Interviewer: The target is peptide methionine sulfoxide reductase from Alphaproteobacteria.

Target sequence: MNAFLDALDRLPVGYSEGLYRGTRWAVTLSASSDERRRWLWGEELGGAGRVSFNLYMLESGPALRPCEMPAEDVVAFVLGYEPEDAQPAEAVR

Starting minibinder: GFSFEDVFKYFGPAELFQFKSMQEGIEQYAEEEDDEALAEMLDLMTDFFDEMLDRLSRRGIISERERRRLRRMFRFLFIDLYEELLRRR

Predicted complex (target, then binder):
């Protein structure tokens, strides 16, 4: 949980694109104004991969709720996703 | 009327999956008899729908009067859900 939260804290809030396990992904990380809830939606560009979860900050501690996928896949994605400053359209053109 | 399903037709799949995940969490905490977490999750779901209704109002899809009415209706429905989950025990 601590490594997951640390990695999540390093991701940009809002829309980003980046790499996960050698493929490109579009990710949107959102947070409620009181930060009690964070949620993520990711889609593999040019593929069928998807990642989605809610994270709730309860009195008892953080609660990770994946959206129809295994928790270990969510954790692996957040730990391994590398958002990029690179602009692929500029690199190609 | 404007229903739960009507809300999601104005948003993408991310909001639908978010809602489904909240429902699963609520059911889990109800089954575990974790009343504090259950109440927190229902409060978070209330905030989720308040934000969605506010976004619909800002987009001109519903009026401010409709937003207030729907907000009260959803809050009633969440209270009824809470009572129903406790009754299942």
């Amino acid at each position: 949980m601590n490594a997951f939260l640390d990695a999540l804290d390093r991701l940009p809030v809002g829309y980003s694109e980046g790499l996960y396990r050698g493929t490109r992904w579009a990710v949107t990380l959102s947070a409620s104004s009181d930060e009690r809830r964070r949620w993520l939606w990711g889609e593999e560009l040019g593929g069928a991969g998807r990642v989605s979860f809610n994270l709730y900050m309860l009195e008892s501690g953080p609660a990770l709720r994946p959206c129809e996928m295994p928790a270990e896949d969510v954790v692996a994605f957040v730990l391994g996703y590398e958002p990029e400053d690179a602009q692929p359209a500029e690199a190609v053109r | 009327g404007f229903s739960f399903e009507d809300v999601f037709k104005y948003f993408g799949p991310a909001e639908l999956f978010q809602f489904k995940s909240m429902q699963e969490g609520i059911e889990q905490y109800a089954e575990e008899e974790d009343d504090e977490a259950l109440a927190e999750m229902l409060d978070l779901m209330t905030d989720f729908f308040d934000e969605m209704l506010d976004r619909l109002s800002r987009r001109g899809i519903i009026s401010e009067r409709e937003r207030r009415r729907l907000r009260r209706m959803f809050r009633f429905l969440f209270i009824d859900l809470y009572e129903e989950l406790l009754r299942r025990r």

All structures and binding effects here are computed predictions, with no experimental test behind them.

Would the binder mutations P13E/F17L/S21V/M22F hurt its grip on the target?

Designer: No, binding is predicted to hold about steady. All four lie in binder helix 2. The smaller L17 keeps target W41 and C67 but loses R50 and E68. V21 trades serine's hydrogen bonds for packing against target N54, Y56, R65 and C67. Binder E13 and F22 keep the old contacts, and L44 gains one with target R37. Gains and losses may cancel, and the starting design remains the parent sequence.

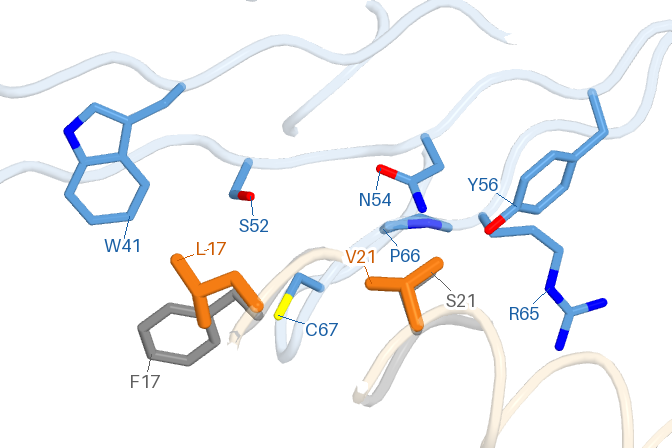
S21V and F17L, with old side chains in gray, new ones in orange, and target residues including W41, N54 and C67 in blue. Throughout, dashed lines are the polar contacts of just the one model drawn; a bond that most other predictions lack is treated as absent in the text.

Interviewer: Can I order P13Y/Q18F/E24Y/E36I without worrying about losing binding?

Designer: No, predicted binding drops sharply, and the complex cannot be modeled reliably. In the parent, binder Q18 hydrogen-bonds to target R37 and rests against W39. Phenylalanine's side chain cannot make that hydrogen bond, which may matter, but the changes at binder positions 13, 24 and 36 could also contribute.

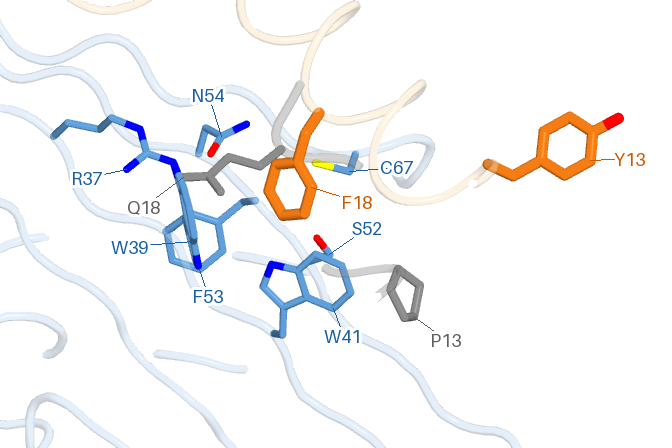
Q18F and P13Y near target R37, W39, W41 and N54.

Interviewer: Is Q18P a neutral change as far as binding goes?

Designer: No, it is predicted to be very detrimental, with no dependable binding arrangement. Besides its side-chain contacts, binder Q18 has a backbone hydrogen bond with target N54. Proline removes the polar side chain and tends to disrupt helices, so it may damage both the contacts and helix 2 itself.

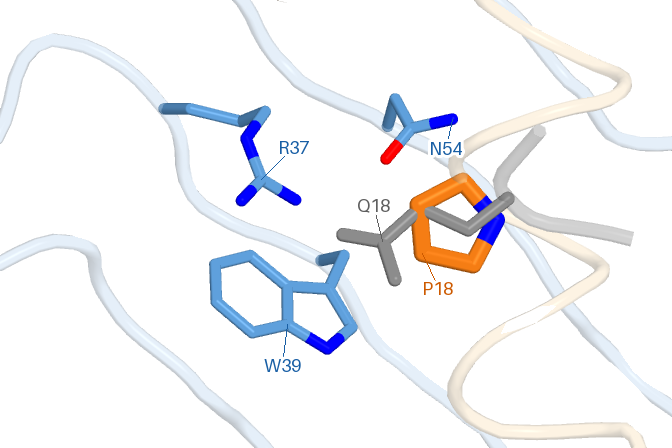
Q18P laid onto the parent's pose, beside target R37, W39 and N54.

Interviewer: Where does M41E stand relative to the parent sequence?

Designer: Far behind in predicted binding. Binder M41, in helix 3, lies against target Y56. The variant's placement is uncertain, but I infer that a charged carboxylate is a poor substitute for a nonpolar side chain against that aromatic ring.

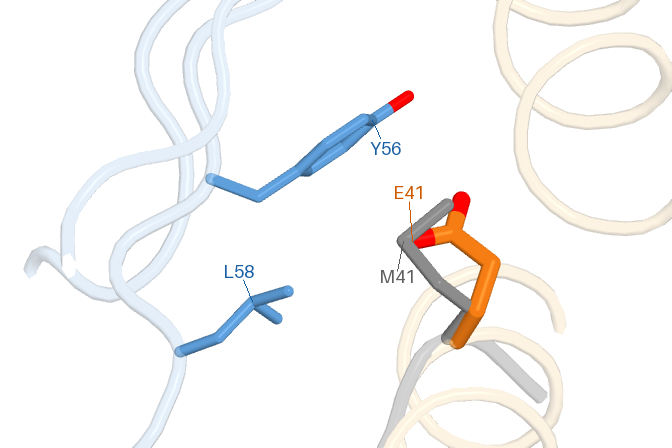
M41E overlaid on the parent's pose, with target Y56 and L58.

Interviewer: Is binding better after Q18V/D47W, or not?

Designer: It is predicted to be much worse, leaving no trustworthy structure of the complex. Valine cannot supply binder Q18's hydrogen bond to target R37, and tryptophan cannot keep the salt bridge from D47, in binder helix 3, to target R36. Either loss could contribute.

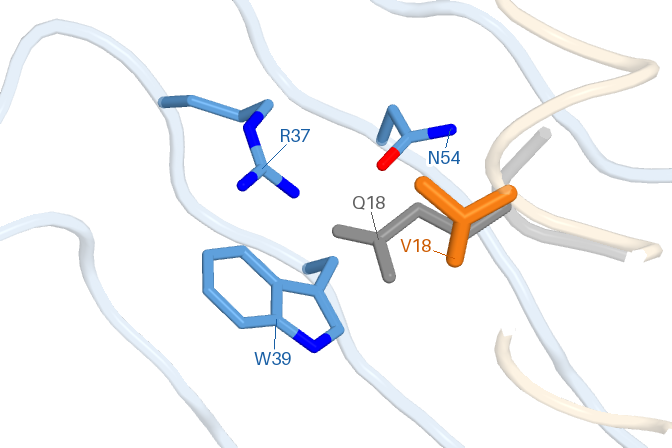
Q18V placed on the parent's pose, near target R37, W39 and N54.

Interviewer: True or false: G25A strengthens binding to the target.

Designer: True, predicted binding improves greatly. Glycine 25, in binder helix 2, only grazes target R65, while alanine's methyl group settles against it. Alanine also favors a helix far more than glycine does, so the gain may come from both a snugger fit and a steadier helix. G25A joins the parent sequence.

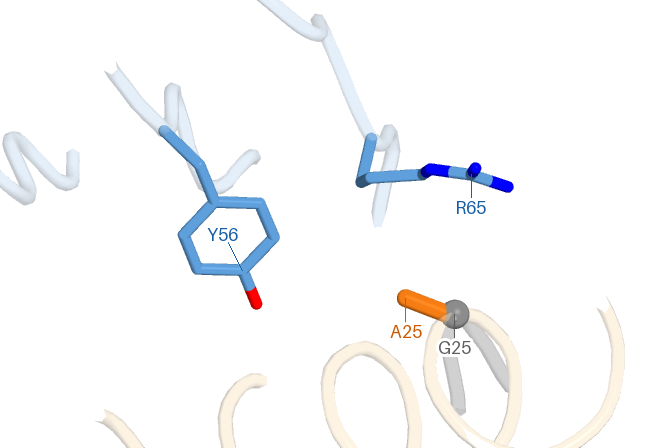
G25A beside target Y56 and R65.

Interviewer: Would M22L hurt the binder's grip?

Designer: Yes, it is expected to weaken binding severely, and no clear docking emerges. Binder M22 contacts target Y56 in this parent. Leucine is also hydrophobic, so shape may be the problem: its shorter, forked side chain may fit poorly. Phenylalanine was tolerated here in the first step, though alongside other mutations and before G25A.

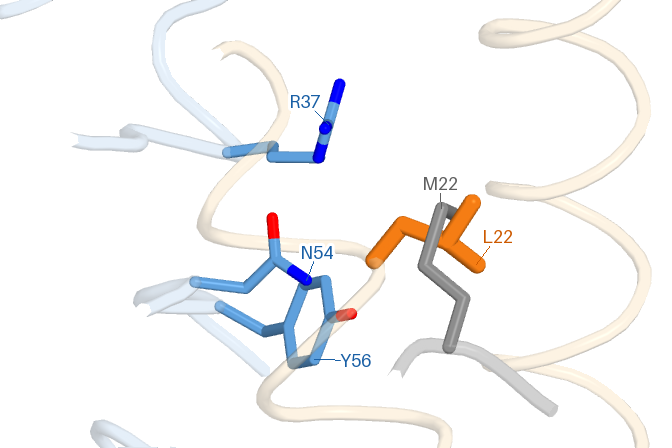
M22L laid onto the parent's pose, with target R37, N54 and Y56.

Interviewer: Can I order A14D without worrying about losing binding?

Designer: No, binding is predicted to fall steeply. Binder A14, in helix 2, sits against target W41. The new contacts are uncertain, but aspartate probably pays a high price for shedding water beside the tryptophan ring, where a small nonpolar group fits easily.

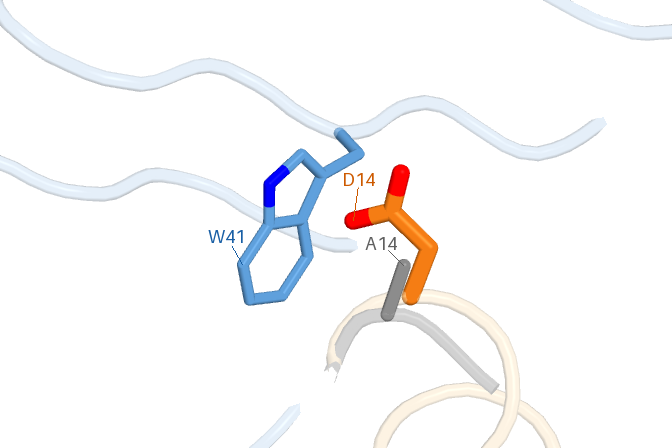
A14D overlaid on the parent's pose, next to target W41.

Interviewer: Is A14D/M22L/Q28E/D47S neutral for binding?

Designer: No, the prediction is strongly detrimental, without a reliable bound structure. A14D and M22L are each damaging alone. The other mutations alter binder Q28, which hydrogen-bonds to target R65, and binder D47, which pairs with target R36. They provide no rescue, and their own effects cannot be separated.

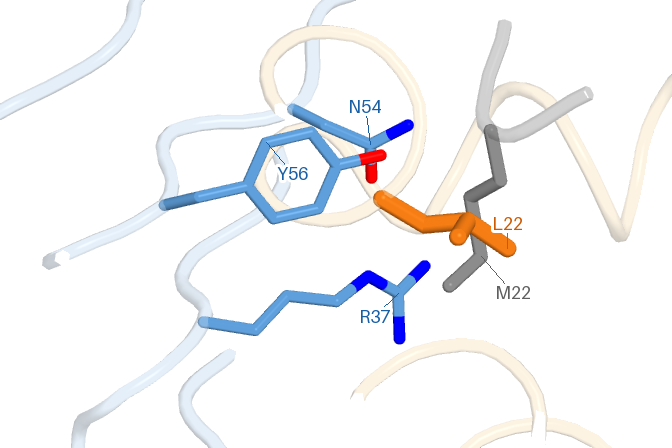
M22L placed on the parent's pose, among target R37, N54 and Y56.

Interviewer: Where does K20R/S21N/D43E/I79A stand relative to the parent sequence?

Designer: Ahead in predicted binding. Binder S21 hydrogen-bonds to target N54 and the backbone of R65. Asparagine's longer amide side chain bonds to target Y56 and the backbones of R65 and P66, while nestling against N54 and C67. Binder R20 and E43 preserve the salt bridges to target E68 and R36, respectively. Position 79, in binder helix 4, has no lasting target contact before or after. N21's richer network is a plausible cause, though this step does not isolate it. All four mutations carry forward.

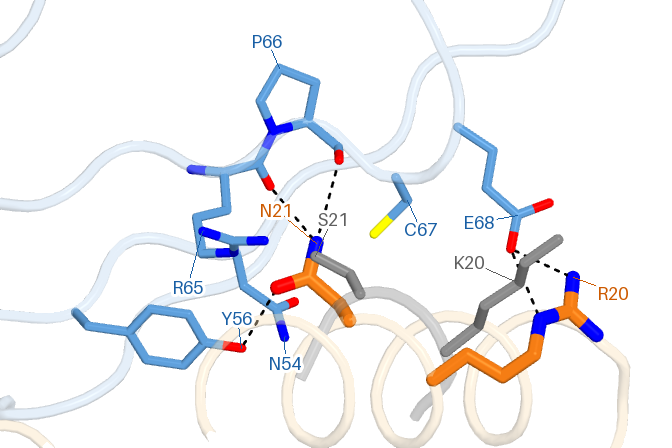
S21N and K20R with target N54, Y56, R65, P66, C67 and E68.

Interviewer: Is binding better after E36K/E40M, or not?

Designer: Better, yes, according to the prediction. Both sit in binder helix 3. E36 puts a negative charge near target E59, and lysine turns that likely repulsion into a salt bridge. M40 gives up a hydrogen bond to the target E59 backbone but keeps L58 and adds packing with R36 and M57. Elsewhere, binder Q18 gains hydrogen bonds to target S52, N54 and the F53 backbone, while binder M22 loses target Y56 and binder L44 loses target R36. Neither mutation can take sole credit, and both enter the parent sequence.

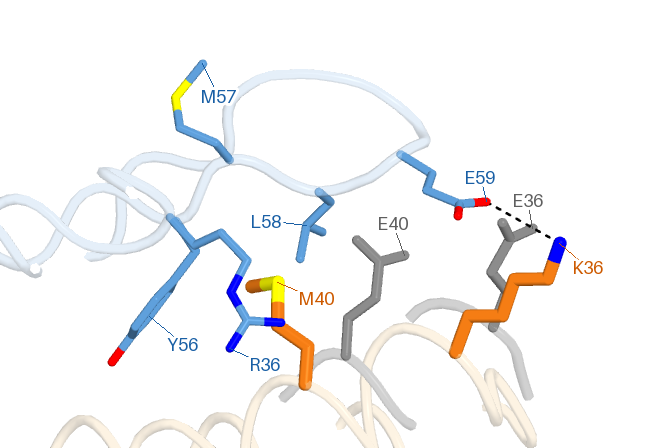
E40M and E36K near target R36, M57, L58 and E59.

Interviewer: True or false: F17R/D47N strengthens binding.

Designer: False; computed binding gets much weaker, and the binder has no well-defined placement. Its F17 lies against target W41, R50, C67 and E68, whereas its D47 no longer has a stable target contact in this parent. That makes losing the ring the likelier cause, although the pair cannot prove it.

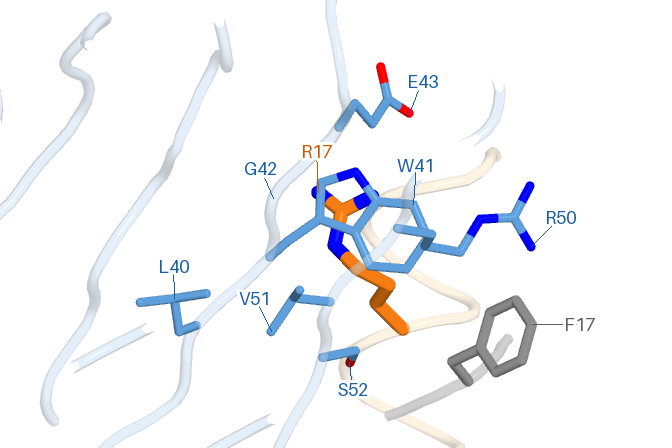
F17R laid onto the parent's pose, near target W41, R50 and S52.

Interviewer: Would A14L/F17I/A37G/F48M hurt the binder's grip?

Designer: Yes, a large loss is predicted, with no convincing bound arrangement. Binder A14 and F17 both touch target W41, so enlarging one and reshaping the other may spoil their shared fit. In helix 3, binder A37 and F48 only brush target L58 and R37, respectively, but glycine could loosen that helix. The cause remains unresolved.

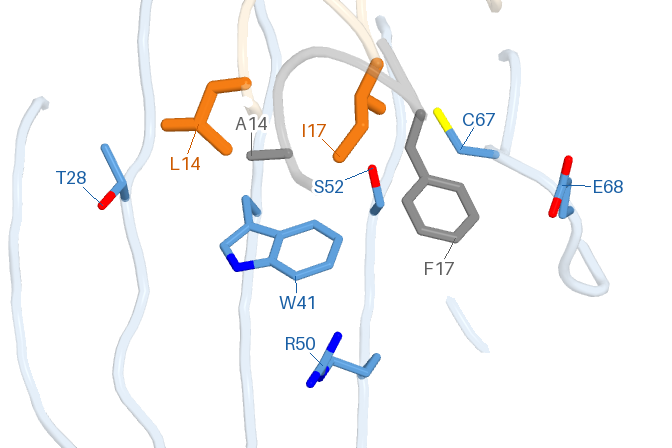
F17I and A14L with target W41, R50, C67 and E68.

Interviewer: Can I order A14V/N21Y/A25D/E43Q without worrying about losing binding?

Designer: No, modeled binding drops a long way. Binder Y21 touches target C67 and E68 but loses asparagine's hydrogen bonds, and binder Q43 loses the salt bridge to target R36. V14 shifts from target W41 to W39, binder P13 leaves W41 too, and binder F17 loses target C67 and E68. New hydrogen bonds, from binder D25 to target Y56 and binder Y29 to target R65, apparently cannot offset such widespread disruption.

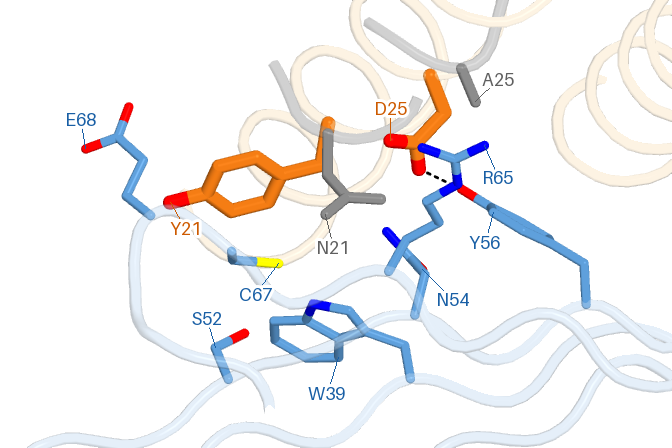
N21Y and A25D among target N54, Y56, R65, C67 and E68.

Interviewer: Is F17R/E33G a neutral change?

Designer: No, it is expected to be highly detrimental, and the new contacts cannot be assigned. Binder E33 lies in a loop with no persistent target contact. Glycine might make that loop more flexible, but suspicion again falls on removing binder F17 from the patch around target W41.

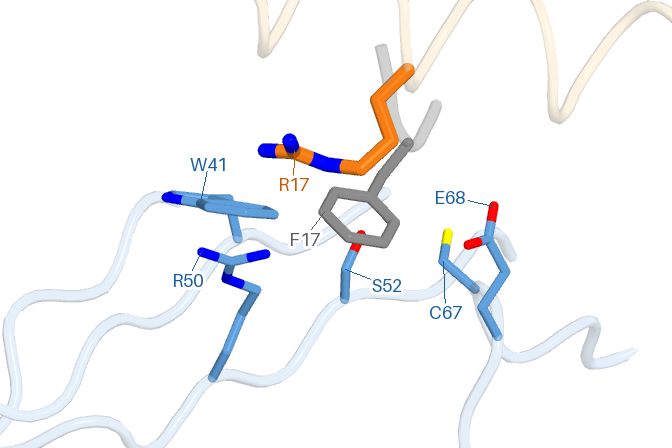
F17R overlaid on the parent's pose, with target W41, R50, C67 and E68.

Interviewer: Where does F17R/M40E stand relative to the parent sequence?

Designer: Far behind, by prediction, with no settled binding geometry. Along with replacing binder F17, this step restores glutamate at position 40, removing the methionine that lies against target R36, M57 and L58. Any separate cost of that reversal is hidden.

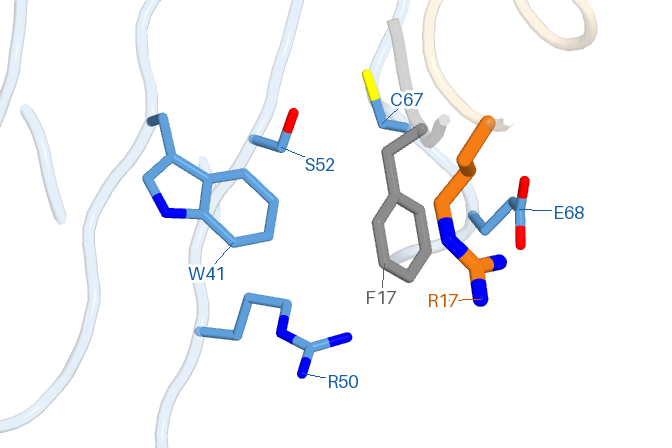
F17R placed on the parent's pose, beside target W41, R50, S52 and C67.

Interviewer: Is binding better after F17R alone, or not?

Designer: It is predicted to be far worse, again without a reliable complex. This mutation is therefore enough to account for the losses in the pairs containing it. Arginine probably fails because it replaces a hydrophobic ring with a positive charge beside target W41 and the already positive R50.

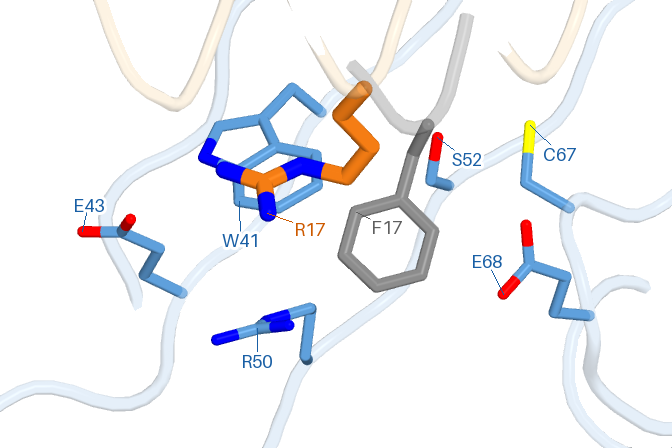
F17R laid onto the parent's pose, near target W41, E43, R50 and E68.

Interviewer: Which design comes out best overall?

Designer: The one carrying K20R/S21N/G25A/E36K/E40M/D43E/I79A. It is predicted to bind far better than the starting design, and its interface is modeled with confidence.

Final sequence: GFSFEDVFKYFGPAELFQFRNMQEAIEQYAEEEDDKALAMMLELMTDFFDEMLDRLSRRGIISERERRRLRRMFRFLFADLYEELLRRR

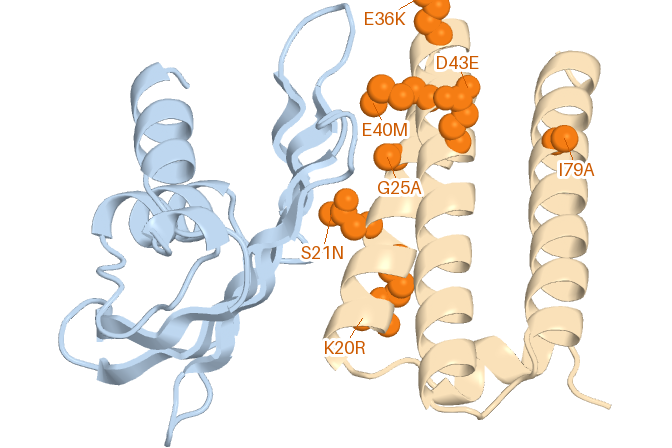
The whole final complex, with the target in pale blue, the binder in pale orange, and side chains that differ from the start as orange spheres.

Interviewer: What does this target want from a binder?

Designer: The predictions favor two helices lying against the target's strands and neighboring loops. On binder helix 2, they favor a small nonpolar A14 and a hydrophobic F17 against target W41. Leucine at 17 is tolerated in one combination. Beside that patch, the amides of binder Q18 and N21 supply hydrogen bonds to target R37, S52, N54, Y56 and nearby backbone. Binder M22 rests on target R37, and alanine at 25, against target R65, gives the only gain traced to a single mutation.

On helix 3, the favored design uses nonpolar M40, M41 and L44 to cover the target surface around Y56 and L58. Complementary charges surround this packing: binder R20 with target E68, binder K36 with target E59, and binder E43 with target R36.

The predictions argue against aspartate at binder position 14, arginine at 17 and glutamate at 41, each of which puts charge on a nonpolar contact. They also disfavor proline at 18, glycine at 25, and even the conservative-looking leucine at 22, where shape appears to matter as well as hydrophobicity.